# Antibody variants against a FeoA-like domain

The target is a ferrous iron transporter FeoA-like domain-containing protein.

Target sequence: MIKTLDNLKQGENGVISAFKGKGEVRKHLMEMGLVRGSDIKVERVAPLGDPIEVKIKGYSLSLRKEDAKKIEIEIA

Starting antibody Fv, numbered sequentially along each chain: VH: QVQLVQSGAEVKKPGASVKVSCKASGYTFTGHLMHWVRQAPGQGLEWIGYIFPASGLTYYNQKFKNRVTMTRDTSTSTAYMELSRLRSEDTAVYYCAREVLVKPVYDYALDIWGQGTTLTVSS VL: DIQMTQSPSSLSASVGDRVTITCKASQSLGDDDNSDLNWYQQKPGKAPKLLIYAASNLESGVPSRFSGSGSGTDFTLTISPVQAEDFATYYCQQNYGSAYTFGAGTKLELK

Computed backbone of the complex, before any changes:
């Protein structure tokens, strides 16, 4: 099952399957490990759904909802 | 030198299964997704799915989801694709292909392909 | 799934010609200039070979007579001038979604 990252609830995890974002944000996030095949877990979602805090490659990272909706996650 | 070497040609009857292997060398096998793509005689390329060798995670084209299984053996750097309940329409050349993340644009491509494995399914 | 429509299905050319092959996606492959579209060349009996990635970027070792352009839904591969070794089938391929798809191919034949 494929969902965008912004539709994952706190505590859900999966594997990145696509990244539809572009430019410097894409480059930066991919350099931090947001690439196909990487495990990702949603640690916290702010009350308005933005930002979204995730764990990836041992890092905690805060994402804008705008960027998260461009990232597809495969969930078991 | 990076290369993908596939197992030899197969002849099968309808209803059987086939398992094709793809041995990787010259690169870190677990660092790249492996895709499978087929080509029926006189036809174009058809994407079957991928496996991530580090985890064994797979994602399949919905057309094949109930008949395809992709696996790997990280100790031999070998990817496998098994197709079951074979039909004559499964007659094709089956390719494995390595995915690379190409910098500095940070986009994906299938940069290295195996030589192909011919499967013939006939009564 | 994103459908990729290639045209023409085949064309004939002479060595020295300029040829253009088109590929149209059923939905946008990006919001800006770097669309998730690749081009591959395949000669008979051989595996496909990557030519162009991200719509317009030439793979290492590919001659500069190959170029790619386009964005969004409309893409082109241009070969100018055509050489004898370029008679082959060319495929576009999208990697925008989680499921990849290829165009049906364009066969370039010697006139």
């Amino acid at each position: 099952m494929i969902k965008t990252l912004d539709n994952l609830k706190q505590g859900e995890n999966g594997v990145i399957s696509a990244f539809k974002g572009k430019g410097e944000v894409r480059k930066h996030l991919m350099e931090m490990g947001l690439v196909r095949g990487s495990d990702i877990k949603v640690e916290r979602v702010a009350p308005l759904g933005d930002p979204i805090e995730v764990k990836i490659k041992g890092y905690s990272l805060s994402l804008r909802k705008e960027d998260a909706k461009k990232i597809e996650i495969e969930i078991a | 030198q990076v290369q993908l070497v596939q197992s030899g040609a197969e002849v099968k009857k309808p209803g059987a299964s086939v398992k094709v292997s793809c041995k990787a060398s010259g690169y870190t096998f677990t660092g790249h997704l492996m895709h499978w793509v087929r080509q029926a005689p006189g036809q174009g390329l058809e994407w079957i799915g991928y496996i991530f060798p580090a985890s064994g995670l797979t994602y399949y084209n919905q057309k094949f989801k109930n008949r395809v299984t992709m696996t790997r053996d990280t100790s031999t750097s070998t990817a496998y694709m098994e197709l079951s309940r074979l039909r004559s329409e499964d007659t094709a050349v089956y390719y494995c292909a390595r995915e690379v993340l190409v910098k500095p644009v940070y986009d994906y491509a299938l940069d290295i392909w195996g030589q192909g494995t011919t499967l013939t399914v006939s009564s | 799934d994103i459908q990729m429509t290639q045209s023409p299905s085949s064309l004939s050319a002479s060595v020295g010609d300029r040829v253009t092959i088109t590929c149209k996606a059923s939905q946008s492959l990006g919001d800006d200039d770097n669309s998730d579209l690749n081009w591959y060349q395949q000669k008979p009996g051989k595996a496909p070979k990557l030519l162009i990635y991200a719509a317009s970027n030439l793979e290492s070792g590919v001659p500069s007579r190959f170029s790619g352009s386009g964005s969004g839904t409309d893409f082109t591969l241009t070969i100018s001038p055509v050489q004898a070794e370029d008679f082959a089938t060319y495929y576009c391929q999208q990697n925008y979604g989680s499921a990849y798809t290829f165009g049906a191919g364009t066969k370039l034949e010697l006139k």

All structures and binding effects here are computed rather than measured, so they may be mistaken.

## Design 1: VL Tyr100

Tryptophan in place of VL Tyr100, in CDR-L3, is predicted to improve binding over the starting antibody. Both rings lie against target Arg36, and VH Glu99 now packs against that arginine as well. The broader indole probably offers the flat, charged end of the arginine a better surface. This design becomes the parent, the best so far and the basis for further replacements.

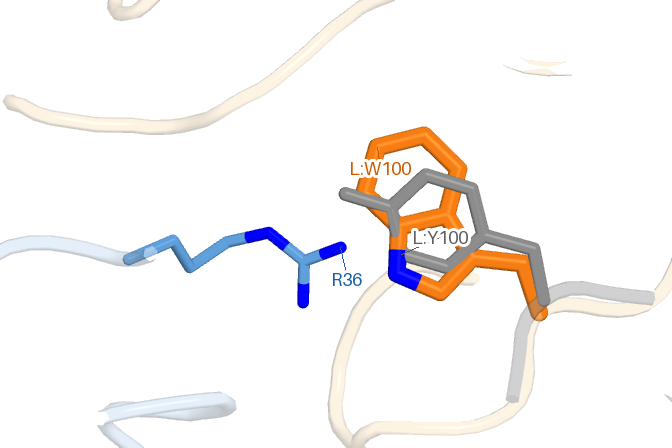
Tryptophan in place of VL Tyr100 beside target Arg36, with the old side chain gray, the new one orange and the target blue. Each close-up shows one of several predicted models, with close polar atoms joined by dashes; some don't hold up in repeat predictions, and the text doesn't count them.

## Design 2: VH Phe52 and VL Asp36

With lysine in place of VH Phe52 (CDR-H2) and asparagine in place of VL Asp36 (CDR-L1), the design outperforms the parent in silico. Where phenylalanine simply rests on target Gly37, lysine hydrogen-bonds to its backbone, lies along target Val15 and forms a salt bridge with target Asp39. VL Tyr96 also gains a hydrogen bond to the backbone of target Gly21.

Asparagine gives up the aspartate's salt bridges to target Lys22 and Arg26, and VH Tyr106 and Asp107 lose their bonds to that arginine too. The lysine's gains plausibly outweigh these losses, though this comparison cannot separate the replacements. Both carry forward.

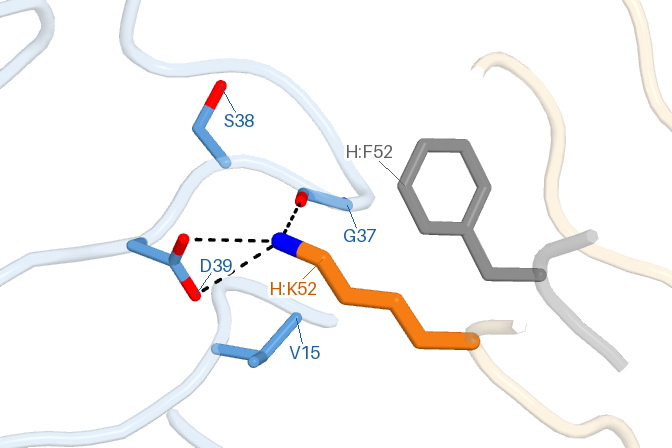
Lysine in place of VH Phe52, with target Val15, Gly37, Ser38 and Asp39.

## Design 3: VH Lys52

Histidine in place of VH Lys52 is predicted to weaken binding sharply. The antibody shifts on the target, and histidine meets target Val35 and the Arg36 backbone instead of Val15, Gly37 and Asp39. Shorter and mostly uncharged, it seems unable to reproduce the lysine's salt bridge. The parent stays.

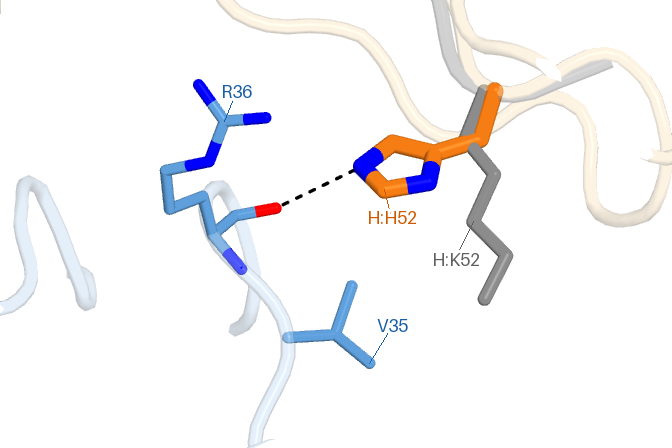
Histidine in place of VH Lys52 near target Val35 and Arg36, with the parent laid onto the new pose.

## Design 4: VH Tyr106 and VL Gly30

Lysine in place of VH Tyr106 (CDR-H3), together with leucine in place of VL Gly30 (CDR-L1), underperforms by a wide margin in silico. No reliable bound arrangement emerges. In the parent, the tyrosine covers Met30 and Glu31 on a target helix, while the glycine grazes target Gly21. Losing the ring or crowding the light-chain loop could each be responsible, and neither replacement is kept.

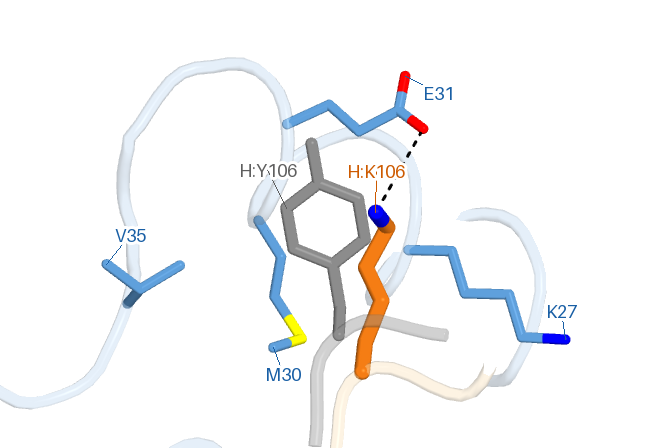
Lysine in place of VH Tyr106, with target Lys27, Met30, Glu31 and Val35.

## Design 5: VH Leu33 and VH Pro104

Isoleucine in place of VH Leu33 (CDR-H1) and lysine in place of VH Pro104 (CDR-H3) are predicted to impair binding severely. The new complex is too uncertain to interpret. The parent's leucine sits against target Arg36 and Gly37, and its proline skims target Lys27. Isoleucine's different branching may fit poorly, or lysine may loosen the loop and bring like charges together. Both are dropped.

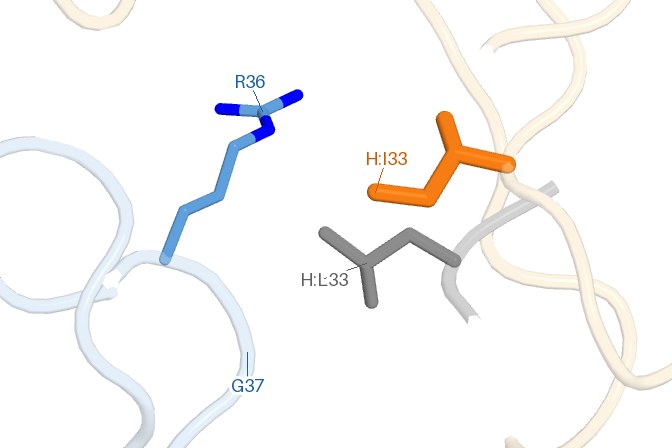
Isoleucine in place of VH Leu33, with target Arg36 and Gly37.

## Design 6: VL Asp31

Serine in place of VL Asp31, in CDR-L1, is predicted to weaken binding. Aspartate lies against target Lys22 and hydrogen-bonds to the Gly23 backbone, whereas serine only brushes the lysine. This basic target loop appears to favor the reach and negative charge of aspartate, which stays.

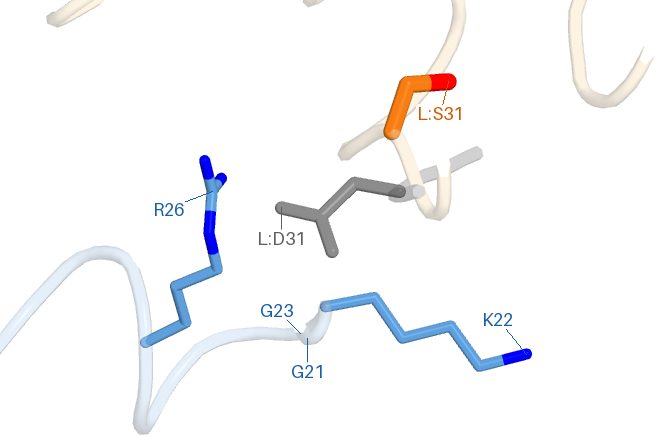
Serine in place of VL Asp31, with target Gly21, Lys22, Gly23 and Arg26.

## Design 7: VH Tyr108

Putting arginine in place of VH Tyr108, in CDR-H3, gives a design that greatly underperforms in silico. The tyrosine spans target Met30, Val35 and Arg36 and hydrogen-bonds to the Arg36 backbone. With arginine, the antibody cannot be placed with confidence. A positive charge probably suits neither the hydrophobic patch nor the target arginine beside it, and the parent stands.

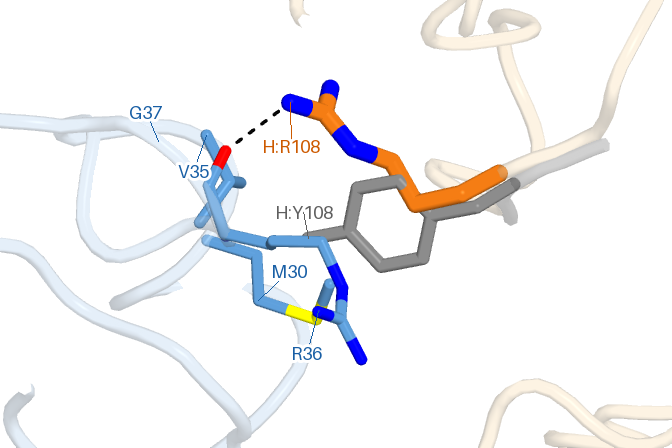
Arginine in place of VH Tyr108, with target Met30, Val35, Arg36 and Gly37.

## Design 8: VH Tyr59 and VL Asn36

Tryptophan in place of VH Tyr59 (CDR-H2), paired with serine in place of VL Asn36, is predicted to impair binding. Tryptophan keeps the packing against target Ile2 and Glu74 and adds a hydrogen bond to Glu74, while serine gains one to target Lys22. However, VH Lys52 loses target Val15, and VH Leu57 loses target Glu74 and Ala76. The larger ring may displace its neighbors, although serine could share the blame. Neither is retained.

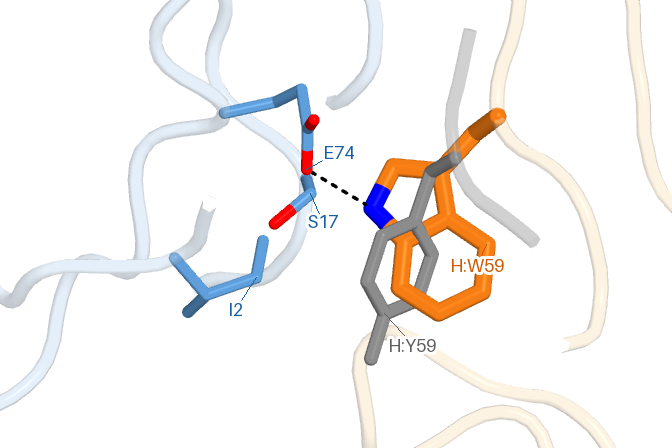
Tryptophan in place of VH Tyr59, with target Ile2, Ser17 and Glu74.

## Design 9: VH Tyr50 and VH Val102

Tryptophan in place of VH Tyr50 (CDR-H2) and isoleucine in place of VH Val102 (CDR-H3) are predicted to strengthen binding. Tyrosine only just reaches target Ser17, Arg36 and Glu74, but tryptophan settles against Val15 and Glu74 on the target's strands. VH position 102 makes no lasting target contact with either side chain. Better filling by the indole is therefore the likelier explanation, though isoleucine could act indirectly. Both enter the new parent.

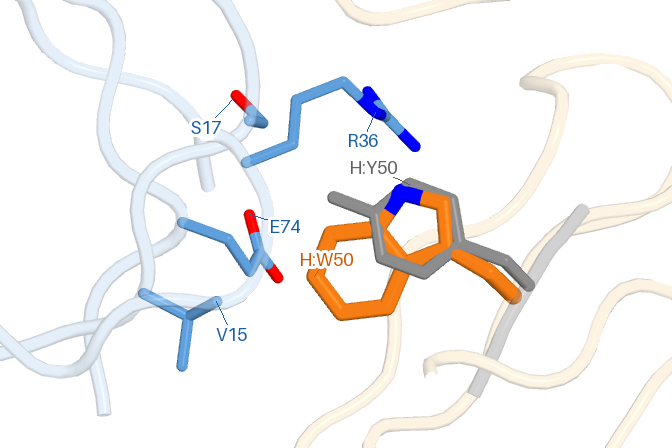
Tryptophan in place of VH Tyr50, with target Val15, Ser17, Arg36 and Glu74.

## Design 10: VH Trp50

With lysine in place of VH Trp50, binding is predicted to weaken greatly, and no dependable complex is modelled. Lysine could in principle pair with target Glu74, but a thin, charged chain is probably a poor substitute for a broad ring against target Val15. Tryptophan stays.

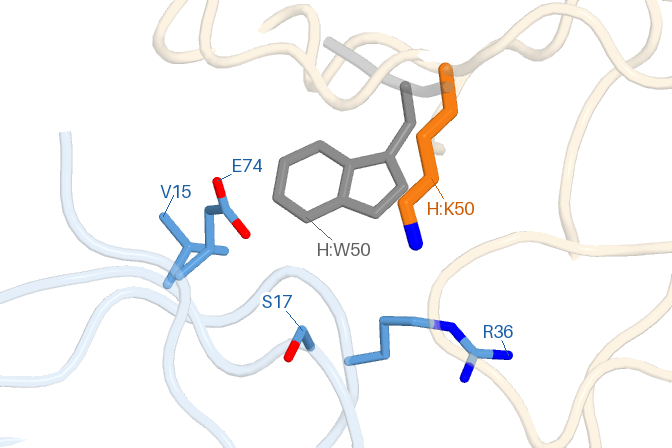
Lysine in place of VH Trp50, with target Val15, Ser17, Arg36 and Glu74.

## Design 11: VH Ala54 and VL Ala99

A design with serine in place of VH Ala54 (CDR-H2) and proline in place of VL Ala99 (CDR-L3) underperforms heavily in silico. Neither position steadily touches the target before or after, so direct contacts do not explain this. Elsewhere, VL Tyr96 and Ser98 lose hydrogen bonds to target Gly21 and Ser17, respectively, and VH Trp50 leaves target Val15. Proline may distort its loop, but its effect is not isolated. The parent is unchanged.

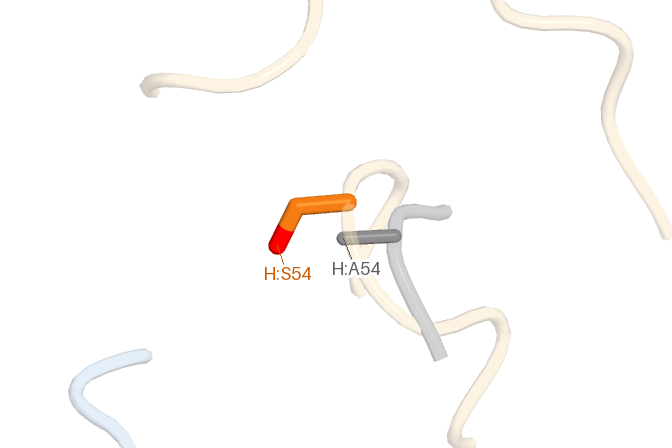
Serine in place of VH Ala54, with no target residue close enough to draw.

## Design 12: VH Glu99 and VL Tyr96

Aspartate in place of VH Glu99 (CDR-H3) and serine in place of VL Tyr96 (CDR-L3) are predicted to impair binding greatly. The shorter acid preserves the salt bridge with target Arg36. Serine, however, merely grazes target Ala18 and Lys20, giving up the tyrosine's packing against Lys20 and its bond to the Gly21 backbone. The missing ring is the more visible loss, though shortening the acid may also matter. Neither carries forward.

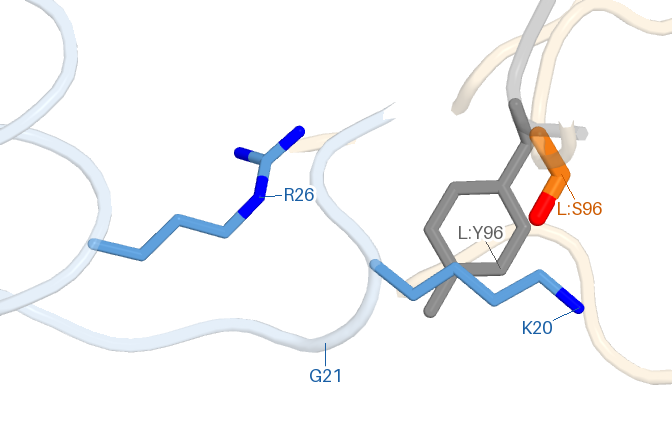
Serine in place of VL Tyr96, with target Lys20, Gly21 and Arg26.

## Design 13: VL Tyr96

Histidine in place of VL Tyr96 underperforms the parent in silico. The smaller ring still rests against target Lys20, but the hydrogen bond to the Gly21 backbone disappears, as does the contact between VH Leu57 and target Ala76. This suggests that the reach of tyrosine's hydroxyl matters alongside its ring. Tyrosine remains.

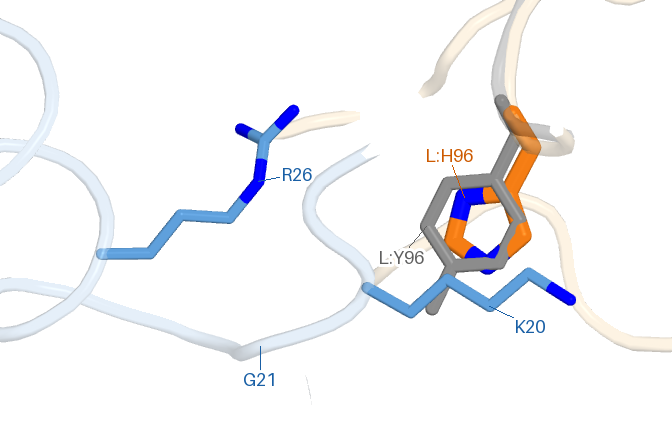
Histidine in place of VL Tyr96, with target Lys20, Gly21 and Arg26.

## Design 14: VH Trp50 and VH Tyr108

Combining threonine in place of VH Trp50 with glutamate in place of VH Tyr108 is predicted to weaken binding drastically. The modelling yields no trustworthy placement. The parent's rings cover target Val15 and Glu74 at one site and Met30, Val35 and Arg36 at the other. Smaller polar side chains presumably cannot replace that surface, even with an acid near the target arginine. Both are discarded.

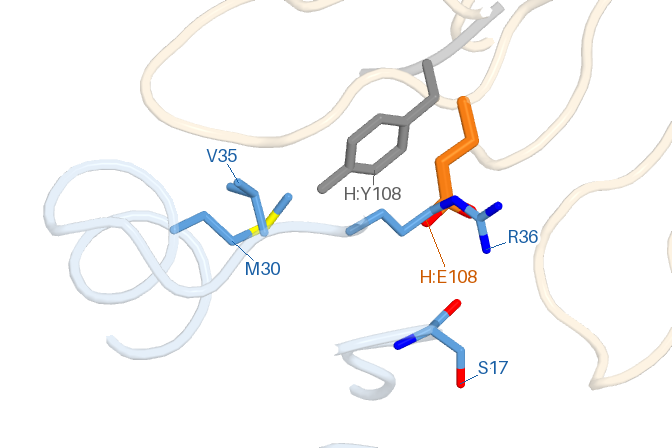
Glutamate in place of VH Tyr108 near target Ser17, Met30, Val35 and Arg36, with the variant laid onto the parent's pose.

## Design 15: VH Tyr108

Valine in place of VH Tyr108 is predicted to impair binding. Of the tyrosine's packing and backbone hydrogen bond, only a glancing contact with target Arg36 remains. The antibody shifts, moving VH Trp50 from target Val15 and Glu74 to Arg36 and Gly37. The penalty is smaller than with arginine, suggesting that this site tolerates a small hydrophobic residue better than a positive charge. The parent keeps tyrosine.

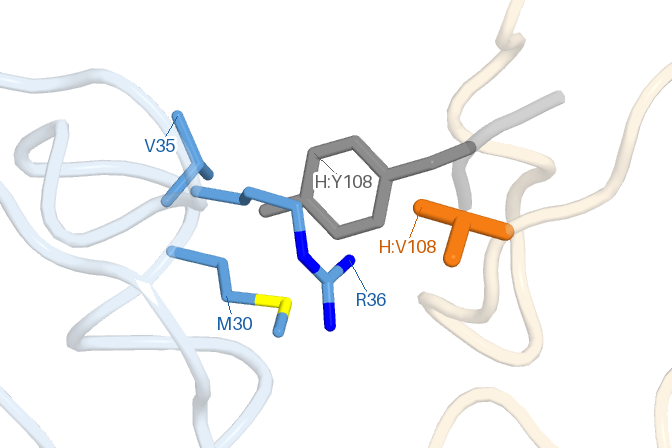
Valine in place of VH Tyr108, with target Met30, Val35 and Arg36.

## Design 16: VH Lys52

Phenylalanine in place of VH Lys52 restores the starting residue and strongly underperforms in silico. The ring touches target Gly37 but cannot make the lysine's hydrogen bond there or its salt bridge to Asp39. VH Trp50 also loses target Glu74. Made alone, this replacement supports the lysine's importance in design 2, probably through those polar contacts. Lysine stays.

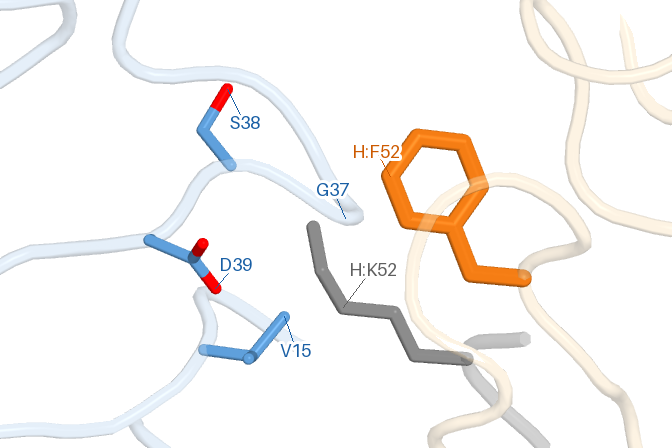
Phenylalanine in place of VH Lys52, with target Val15, Gly37, Ser38 and Asp39.

## Design 17: VH Trp50 and VL Asn36

Tyrosine in place of VH Trp50, along with alanine in place of VL Asn36, is predicted to weaken binding. Tyrosine trades firm packing against target Val15 and Glu74 for marginal contacts, and alanine loses the asparagine's faint touch on target Arg26. The result fits a preference for the larger ring, although alanine may contribute. Neither is adopted.

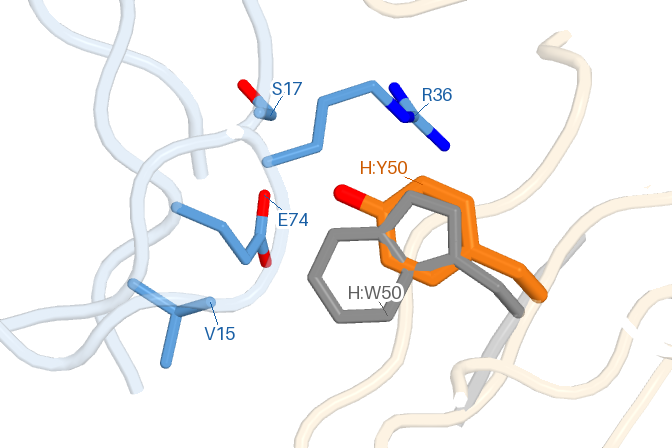
Tyrosine in place of VH Trp50, with target Val15, Ser17, Arg36 and Glu74.

## What this target wants from a binder

Design 9 is the best overall and far outperforms the starting antibody in silico, with a confidently modelled interface. It carries VH Trp50, Lys52 and Ile102, plus VL Asn36 and Trp100.

Final sequence: VH: QVQLVQSGAEVKKPGASVKVSCKASGYTFTGHLMHWVRQAPGQGLEWIGWIKPASGLTYYNQKFKNRVTMTRDTSTSTAYMELSRLRSEDTAVYYCAREVLIKPVYDYALDIWGQGTTLTVSS VL: DIQMTQSPSSLSASVGDRVTITCKASQSLGDDDNSNLNWYQQKPGKAPKLLIYAASNLESGVPSRFSGSGSGTDFTLTISPVQAEDFATYYCQQNYGSAWTFGAGTKLELK

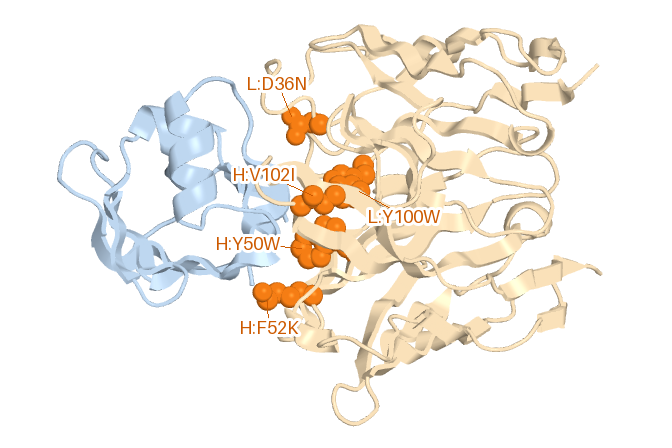
The whole final complex, with the target pale blue, the binder pale orange and side chains that differ from the start as orange spheres.

The predictions favor aromatic side chains around target Arg36: tryptophan at VL 100, and tyrosine at VH 108, which also covers target Met30 and Val35. VH Glu99 supplies the arginine's countercharge. Along the target's strands, they favor a long, positive lysine at VH 52 to reach target Gly37 and Asp39, and a broad tryptophan at VH 50 over target Val15 and Glu74. The target loop from Lys20 to Gly23 is best served by VL Tyr96 and Asp31, which each combine packing with a hydrogen bond to the backbone.

The predictions disfavor shrinking the rings at VH 50, VH 108 and VL 96, putting positive charge at VH 50 or 108, and removing the charges at VH 52 and VL 31. Evidence from paired replacements is less certain, but favors keeping VH Leu33, Tyr59 and Tyr106 and taking care when adding or removing loop prolines. Even extra hydrogen bonds can accompany weaker predicted binding when neighboring packing is lost.